# Interface mutations in an antibody Fv directed at a putative quinol monooxygenase

The target was a putative quinol monooxygenase from Alphaproteobacteria.

Target sequence: MNANGENAGECEICLVARLVPKTGQAAALADAVLSIVDDVLQEDGCIAYIPHVAKGGTGGTGATGEVIMYEVWANQATLDAHAAGPNLGRLVIRFDELLAEPLQLEVLQRIG

Starting Fv, with each chain numbered sequentially: VH: EVQLVESGGGLVQPGGSLRLSCAASGFTYILDVMSWVRQAPGKGLEWVSLILSGGLIYYADSVKGRFIISRDNSKNTLYLQMNSLRAEDTAVYYCARSEIHEPMDVWGQGTTVTVSS VL: DIQLTQSPSFLSASVGDRVTITCRASQGVSRYLAWYQQKPGKAPKLLIYGASYLQSGVPSRFSGSGSGTEFKLTISSLQPEDFATYYCQQYILGTPWTFGQGTRLEIK

The two are predicted to dock like this:
């Protein structure tokens, strides 16, 4: 750690990314996300990169098949590099076929 | 809602320098992208530079090495330091914001830079 | 750089006409293509993102289509307030972002 990184708010970035599939694309979306996970985990500053599928009501997994990513990045600079990087880029070029709406991000504050 | 206000434009001689500022107010996203876009009189739009929240930067070839984009996230302010200015840098400079991988959905009113002898 | 060429560069049309503006990219941009409207003395206004999605607050007479290298902006029934210059823009992060040269639309 350098003084700027630690003192400049070099807090971990915890976030959830929500990916809403187009009708009929839920399985393909999940596969596409899974195809990059191992590579993303090797990126500098990646602390967690964990895909989930939203479960629906009583009938099991979510009716829409939304993918929910829980992510932890060491700092904003490493998140920037991931966001512009080639691994996510492989997924981003498929968003037009896979997603019904733009990627949604929510920043989290760790409480435990 | 996000609002952007540019300032710092003016008249400057060739070879001179000028620093533009863009004050953002309202909500900003963790992965927002801030850009400068310019428009010479009577001409089309030209993207100049962008910077991500963590400082990742891209420049247009026409300004690389002369212009320096920066941002101060604590002040929600974007800057463009313009050095070695040329007549062809004369334009209205717009500040714009986008979400990651999205186009520019919020624009400022622009600030005018005139480079002439 | 990814060059965007709009056609036509200038268009004159009557109120009620259907107008189509084409944007062609020198390389594929997937659906990372936006359309902007700019009126004299004003900042550009985003109309279409993701090639075909209508930005909030934009009238439904505007629509976009295409992917890859060929894109179109359509105004289904031209209104007097649609006098403006229209630009396409590719926004692939990691590339120099580029605009088309613009299409000036005048109402007869």
């Amino acid at each position: 750690m350098n003084a700027n990184g630690e003192n400049a708010g070099e807090c971990e970035i915890c976030l959830v990314a929500r990916l809403v599939p187009k009708t009929g694309q839920a399985a393909a979306l999940a596969d596409a996300v899974l195809s990059i996970v191992d590579d993303v985990l090797q990126e500098d500053g990646c602390i967690a990169y964990i895909p989930h599928v939203a479960k629906g009501g009583t009938g099991g997994t979510g009716a829409t098949g939304e993918v929910i990513m829980y992510e932890v990045w060491a700092n904003q600079a490493t998140l920037d590099a991931h966001a512009a990087g080639p691994n996510l880029g492989r997924l981003v070029i498929r968003f037009d076929e896979l997603l019904a709406e733009p990627l949604q991000l929510e920043v989290l504050q760790r409480i435990g | 809602e996000v609002q952007l206000v540019e300032s710092g434009g003016g008249l400057v001689q060739p070879g001179g320098s000028l620093r533009l500022s863009c004050a953002a107010s309202g909500f900003t996203y963790i992965l927002d992208v801030m850009s400068w876009v310019r428009q010479a009189p009577g001409k089309g739009l030209e993207w100049v530079s962008l910077i991500l929240s963590g400082g990742l930067i891209y420049y247009a070839d026409s300004v690389k090495g002369r212009f320096i984009i920066s941002r101060d996230n604590s002040k929600n302010t974007l800057y463009l330091q313009m050095n070695s200015l040329r007549a062809e840098d004369t334009a209205v400079y717009y500040c714009a914001r986008s979400e990651i991988h999205e186009p520019m959905d919020v624009w400022g009113q622009g600030t005018t830079v005139t480079v002439s002898s | 750089d990814i060059q965007l060429t709009q056609s036509p560069s200038f268009l004159s049309a009557s109120v009620g006409d259907r107008v189509t503006i084409t944007c062609r990219a020198s390389q594929g941009v997937s659906r990372y293509l936006a359309w902007y409207q700019q009126k004299p003395g004003k900042a550009p206004k985003l109309l279409i993102y993701g090639a075909s999605y209508l930005q909030s607050g934009v009238p439904s007479r505007f629509s976009g289509s295409g992917s890859g290298t060929e894109f179109k902006l359509t105004i289904s029934s031209l209104q007097p307030e649609d006098f403006a210059t229209y630009y396409c823009q590719q926004y692939i992060l990691g590339t120099p972002w580029t605009f088309g040269q613009g299409t000036r639309l005048e109402i007869k």

All structures were modeled rather than measured, so every effect on binding described here is a prediction.

## 1. Heavy G55L

Heavy G55L, in CDR-H2, made predicted binding much weaker than that of the starting design. The glycine backbone had formed a hydrogen bond with target D80, whereas the variant could not be placed reliably on the target. Glycine permits backbone angles that leucine disfavors, and the loop may have needed them to reach D80.

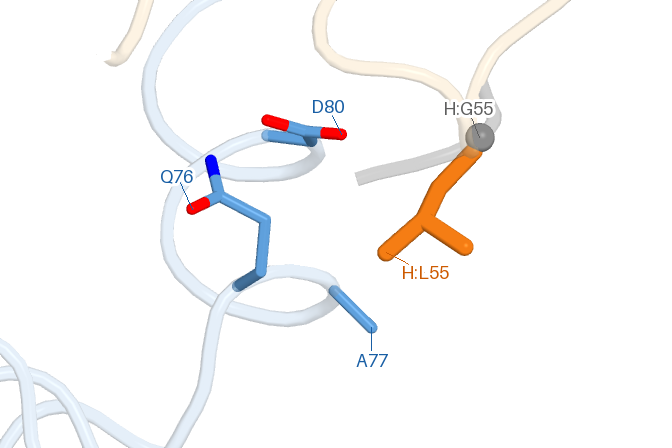
Heavy G55L with target Q76, A77 and D80, showing the old side chain in gray, the new one in orange and target residues in blue. The close-ups each come from a single predicted structure, whose polar contacts are dashed; only those that persist from model to model count as bonds in the text.

## 2. Heavy G54D

The neighboring mutation, heavy G54D, was predicted to destabilize the complex severely. This glycine had also bonded to target D80 through its backbone, and its replacement left the binding mode uncertain. Repulsion between the aspartates was plausible, as was a simple need for glycine.

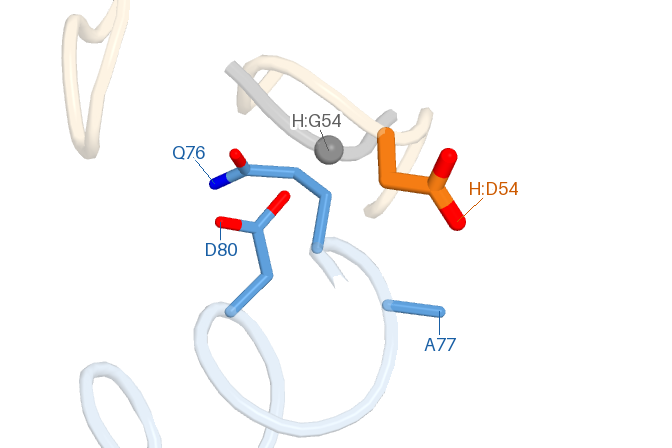
Heavy G54D with target Q76, A77 and D80.

## 3. Heavy L52M and light S30R/L93Q

Combining heavy L52M with light S30R/L93Q gave far weaker predicted binding. Originally, heavy L52 in CDR-H2 rested against target D80, light L93 in CDR-L3 met target A84, and light S30 in CDR-L1 grazed target I93 and D96. The variant yielded no dependable arrangement, and the loss could not be assigned to any one mutation. The starting design remained the running best.

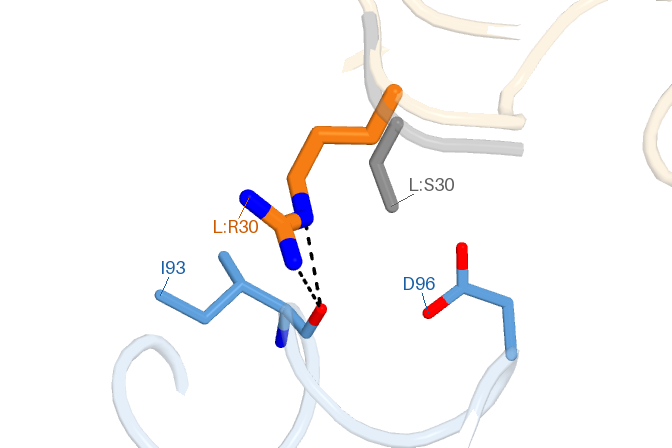
Light S30R with target I93 and D96.

## 4. Light Y32F

Light Y32F, in CDR-L1, strengthened predicted binding and was carried forward. The tyrosine had lain against target V92 and hydrogen-bonded to its backbone; phenylalanine kept only the nonpolar contact. The ring therefore appeared to be the useful part, with the hydroxyl's bond perhaps failing to repay the cost of removing it from water.

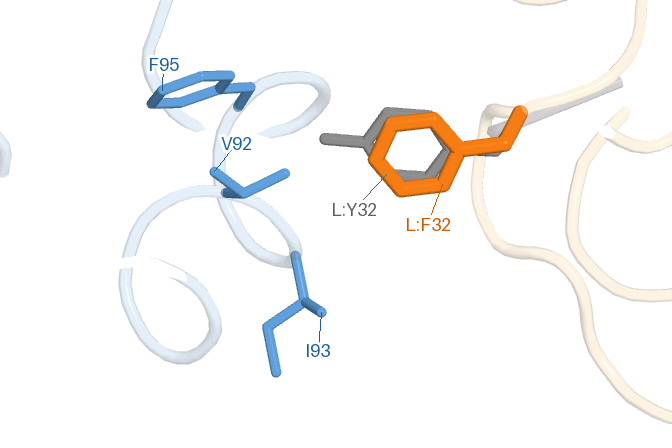
Light Y32F with target V92, I93 and F95.

## 5. Heavy L52F

Heavy L52F was predicted to stabilize the complex and joined light Y32F in the running best. Like leucine, the ring leaned on target D80, but the surrounding contacts shifted. Heavy S53 gained a hydrogen bond to target Q76, and heavy Y58 reached target A84. Heavy L31 exchanged target L79 and A83 for V107, while heavy H101 lost its bond to the target A83 backbone. The benefit may have come from this resettling around a larger side chain.

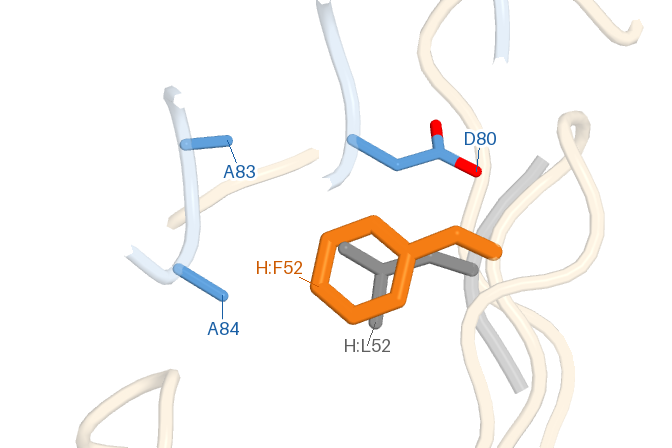
Heavy L52F with target D80, A83 and A84.

## 6. Heavy Y29V

With heavy Y29V, in CDR-H1, predicted binding was much weaker, and the mutation was discarded. Neither residue touched the target consistently, so direct contacts offered no explanation. Among other shifts, heavy L31 moved from target V107 to L79, light S30 lost its bond to the target D96 backbone, and light Y53 left target P102. The tyrosine may have supported the loop's shape and thereby the orientation of the Fv.

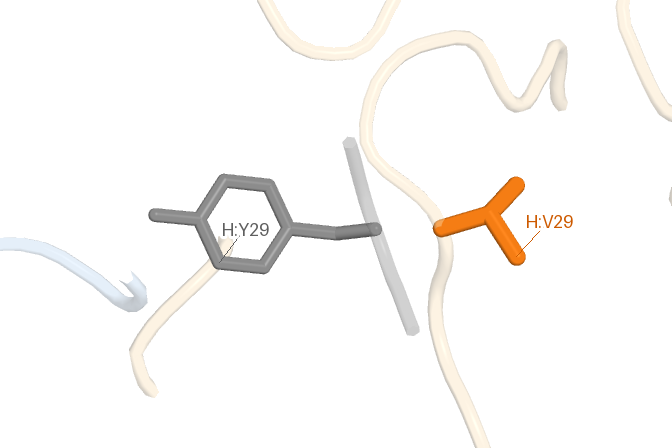
Heavy Y29V, with the earlier binder superimposed on the new pose and no target residue near enough to draw.

## 7. Heavy G54Y

Heavy G54Y was predicted to destabilize the complex greatly and was not retained. Whereas the glycine backbone had bonded to target D80, no trustworthy placement emerged with tyrosine. Since both an acidic and a neutral aromatic replacement had fared badly, limited room or backbone geometry seemed a better explanation than charge alone.

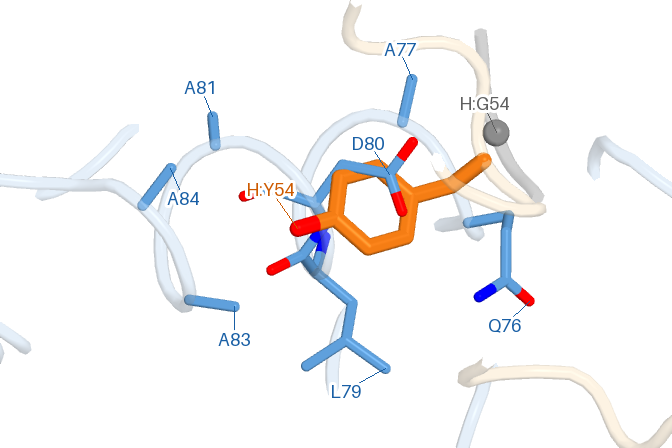
Heavy G54Y, with the variant overlaid on the earlier pose beside target Q76, D80, A84 and their neighbors.

## 8. Light Y53R

Predicted binding became far weaker with light Y53R, in CDR-L2, leaving the running best unchanged. Tyrosine had rested on target P102 and hydrogen-bonded to the target A100 backbone. Arginine instead formed a salt bridge with target D96 and bonded to the target L99 backbone, but lay close to the positive charge of target K22. Repulsion and the loss of ring contact with proline probably outweighed the new polar interactions.

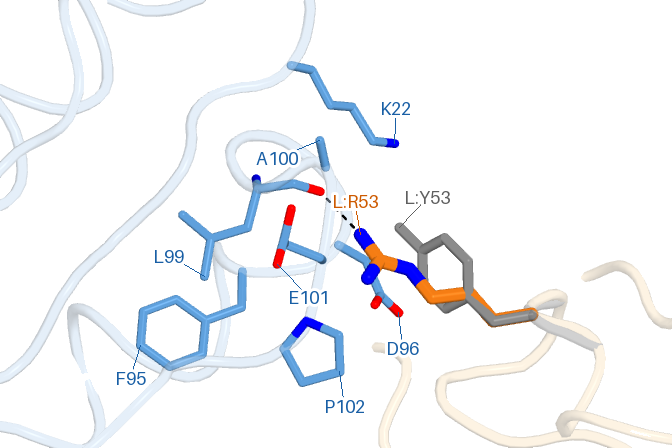
Light Y53R, with the earlier binder overlaid on the new pose near target K22, D96, L99, A100 and P102.

## 9. Light Y53F

At the same position, light Y53F gave stronger predicted binding and entered the running best. Phenylalanine gave up the bond to target A100 but lay against both E101 and P102. Nearby, light S30 gained a hydrogen bond to target D96, and light R31 gained contact with target L99. Together with the arginine result, this suggested that the target loop favored an aromatic face and had no need of the hydroxyl.

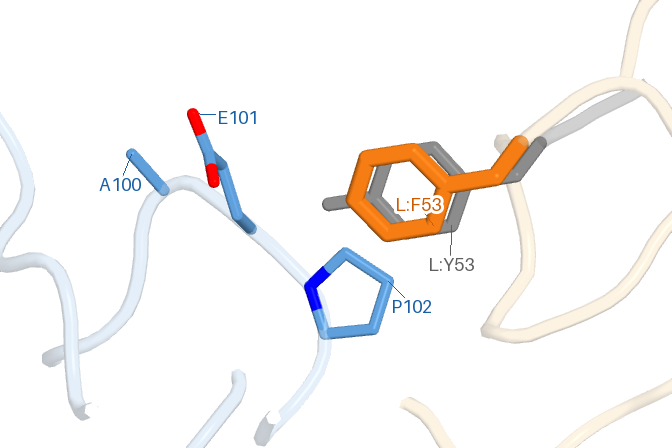
Light Y53F with target A100, E101 and P102.

## 10. Heavy H101F

Heavy H101F, in CDR-H3, left predicted binding essentially unchanged and was not adopted. Histidine had contacted target L103, while phenylalanine also reached A83, L88 and L105. The nonpolar ring matched this patch chemically, and the contacts did not explain why broader coverage brought no gain.

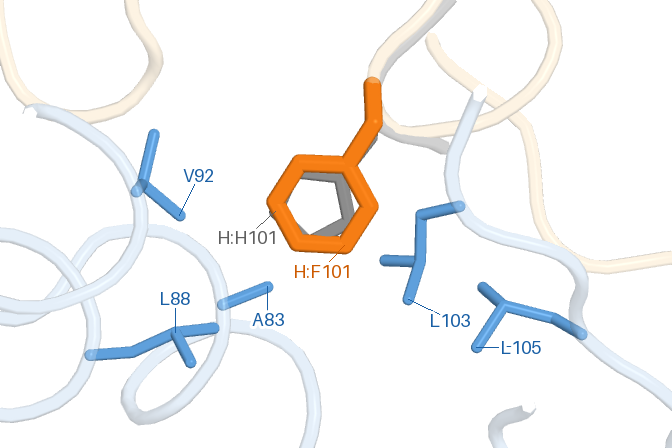
Heavy H101F with target A83, L88, V92, L103 and L105.

## 11. Light S30D

Light S30D was predicted to destabilize the complex substantially, so serine stayed. It had hydrogen-bonded to the backbones of target I93 and D96 and to the D96 side chain. Aspartate retained only contact with I93, and adjacent light R31 lost its bonds to the target L99 and E101 backbones. A carboxylate cannot donate hydrogen bonds as serine does, and repulsion from target D96 may have displaced the loop.

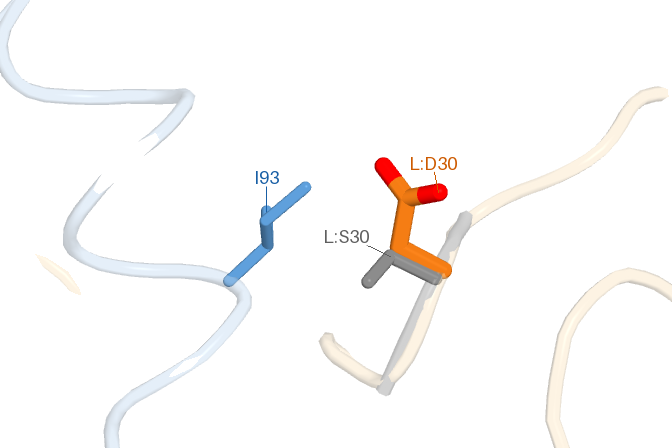
Light S30D beside target I93, with the earlier binder superimposed on the new pose.

## 12. Heavy I30V

Predicted binding was about the same after heavy I30V, in CDR-H1, and the running best stood. Isoleucine had touched target V107, whereas the shorter valine only brushed target Q76. The extra carbon apparently contributed little in this setting.

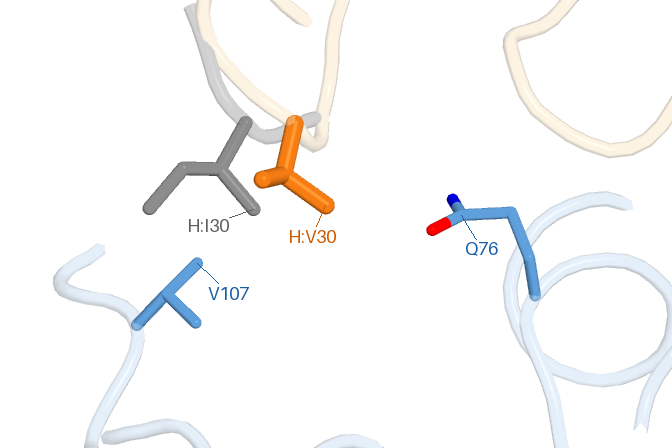
Heavy I30V with target Q76 and V107.

## 13. Heavy I30V/I100M/H101F

Heavy I30V/I100M/H101F was predicted to stabilize the complex, and all three mutations were carried forward. Heavy V30 now met target I13 and V107 and bonded through its backbone to Q76. In CDR-H3, heavy M100 extended beyond isoleucine's contact with target A83 to L79 and D80, while heavy F101 again covered the leucine-rich patch. Heavy L31 lost contact with target L79.

Flexible methionine may have followed the target helix better than branched isoleucine. However, although the other two mutations had been neutral singly, I100M was never tested alone, so its own effect could not be separated from cooperation among them.

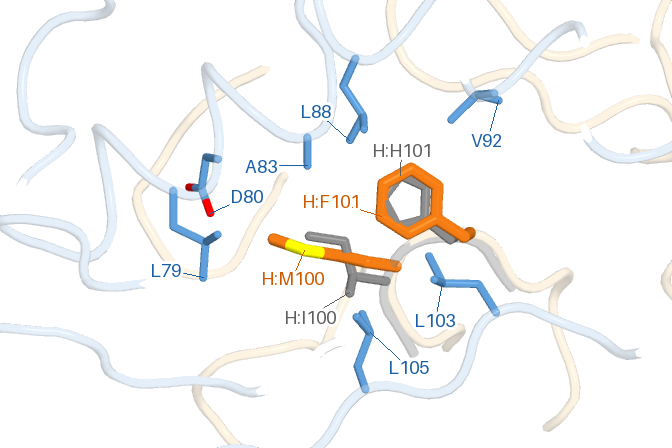
Heavy I100M/H101F with target L79, D80, A83, L88, L103 and L105.

## 14. Light F32R

Light F32R made predicted binding much weaker and was rejected. Phenylalanine had nestled against target V92 and F95, but arginine scarcely reached V92, and light S30 lost its bonds to the target I93 and D96 backbones. A charged side chain seemed ill suited to this nonpolar site, consistent with the earlier preference for phenylalanine over tyrosine.

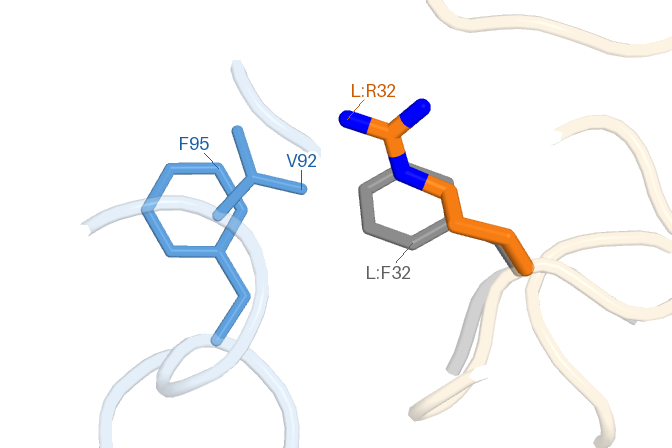
Light F32R with target V92 and F95.

## 15. Heavy V30I/F52S and light R31G

Heavy V30I/F52S together with light R31G weakened predicted binding, and none was kept. Heavy I30 preserved the contacts with target Q76 and V107 but not I13. Heavy S52 replaced ring contact with a hydrogen bond to target D80, while heavy G55 lost its own bond there.

Light R31 had bonded to the backbones of target F95, L99 and E101; glycine merely skimmed target D96, although light G68 gained a backbone bond to that residue. Losing either the arginine network or the ring could have mattered, but this trial did not distinguish the mutations.

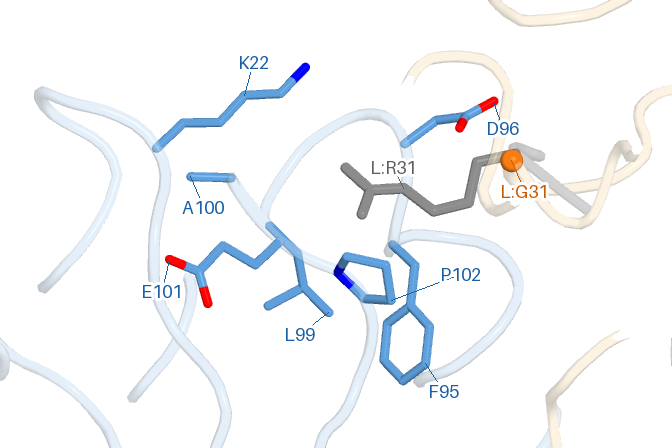
Light R31G with target F95, D96, L99, E101 and their neighbors.

## The final design and the target's preferences

The best design overall came from trial 13 and carried heavy I30V/L52F/I100M/H101F and light Y32F/Y53F. Its predicted binding was much stronger than at the start, and its interface was modeled with confidence.

Final sequence: VH: EVQLVESGGGLVQPGGSLRLSCAASGFTYVLDVMSWVRQAPGKGLEWVSLIFSGGLIYYADSVKGRFIISRDNSKNTLYLQMNSLRAEDTAVYYCARSEMFEPMDVWGQGTTVTVSS VL: DIQLTQSPSFLSASVGDRVTITCRASQGVSRFLAWYQQKPGKAPKLLIYGASFLQSGVPSRFSGSGSGTEFKLTISSLQPEDFATYYCQQYILGTPWTFGQGTRLEIK

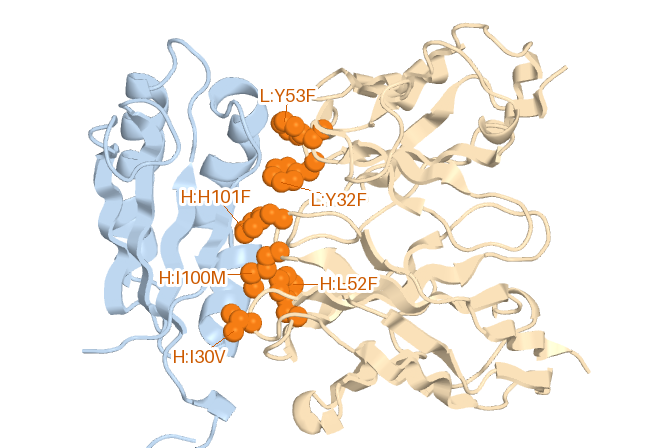
The whole final complex, with the target in pale blue, the binder in pale orange and side chains differing from the start as orange spheres.

On the heavy chain, the predictions favored glycines at 54 and 55, whose backbones bonded to target D80, with phenylalanine alongside at 52. They also favored a set of nonpolar side chains: heavy V30 and L31 against the target strands at I13, L105 and V107, heavy M100 along the helix from L79 to A83, and heavy F101 against target L88, L103 and L105.

On the light chain, they favored phenylalanine at 32, facing target V92 and F95, and at 53, facing target E101 and P102. Hydrogen-bond donors completed the site, with light S30 engaging target I93 and D96 and light R31 reaching the neighboring backbone, although R31 was never varied alone.

The predictions argued against replacing either CDR-H2 glycine, putting arginine in place of the light-chain rings, introducing an acid at light 30, or shrinking heavy Y29 to valine despite its lack of steady target contact.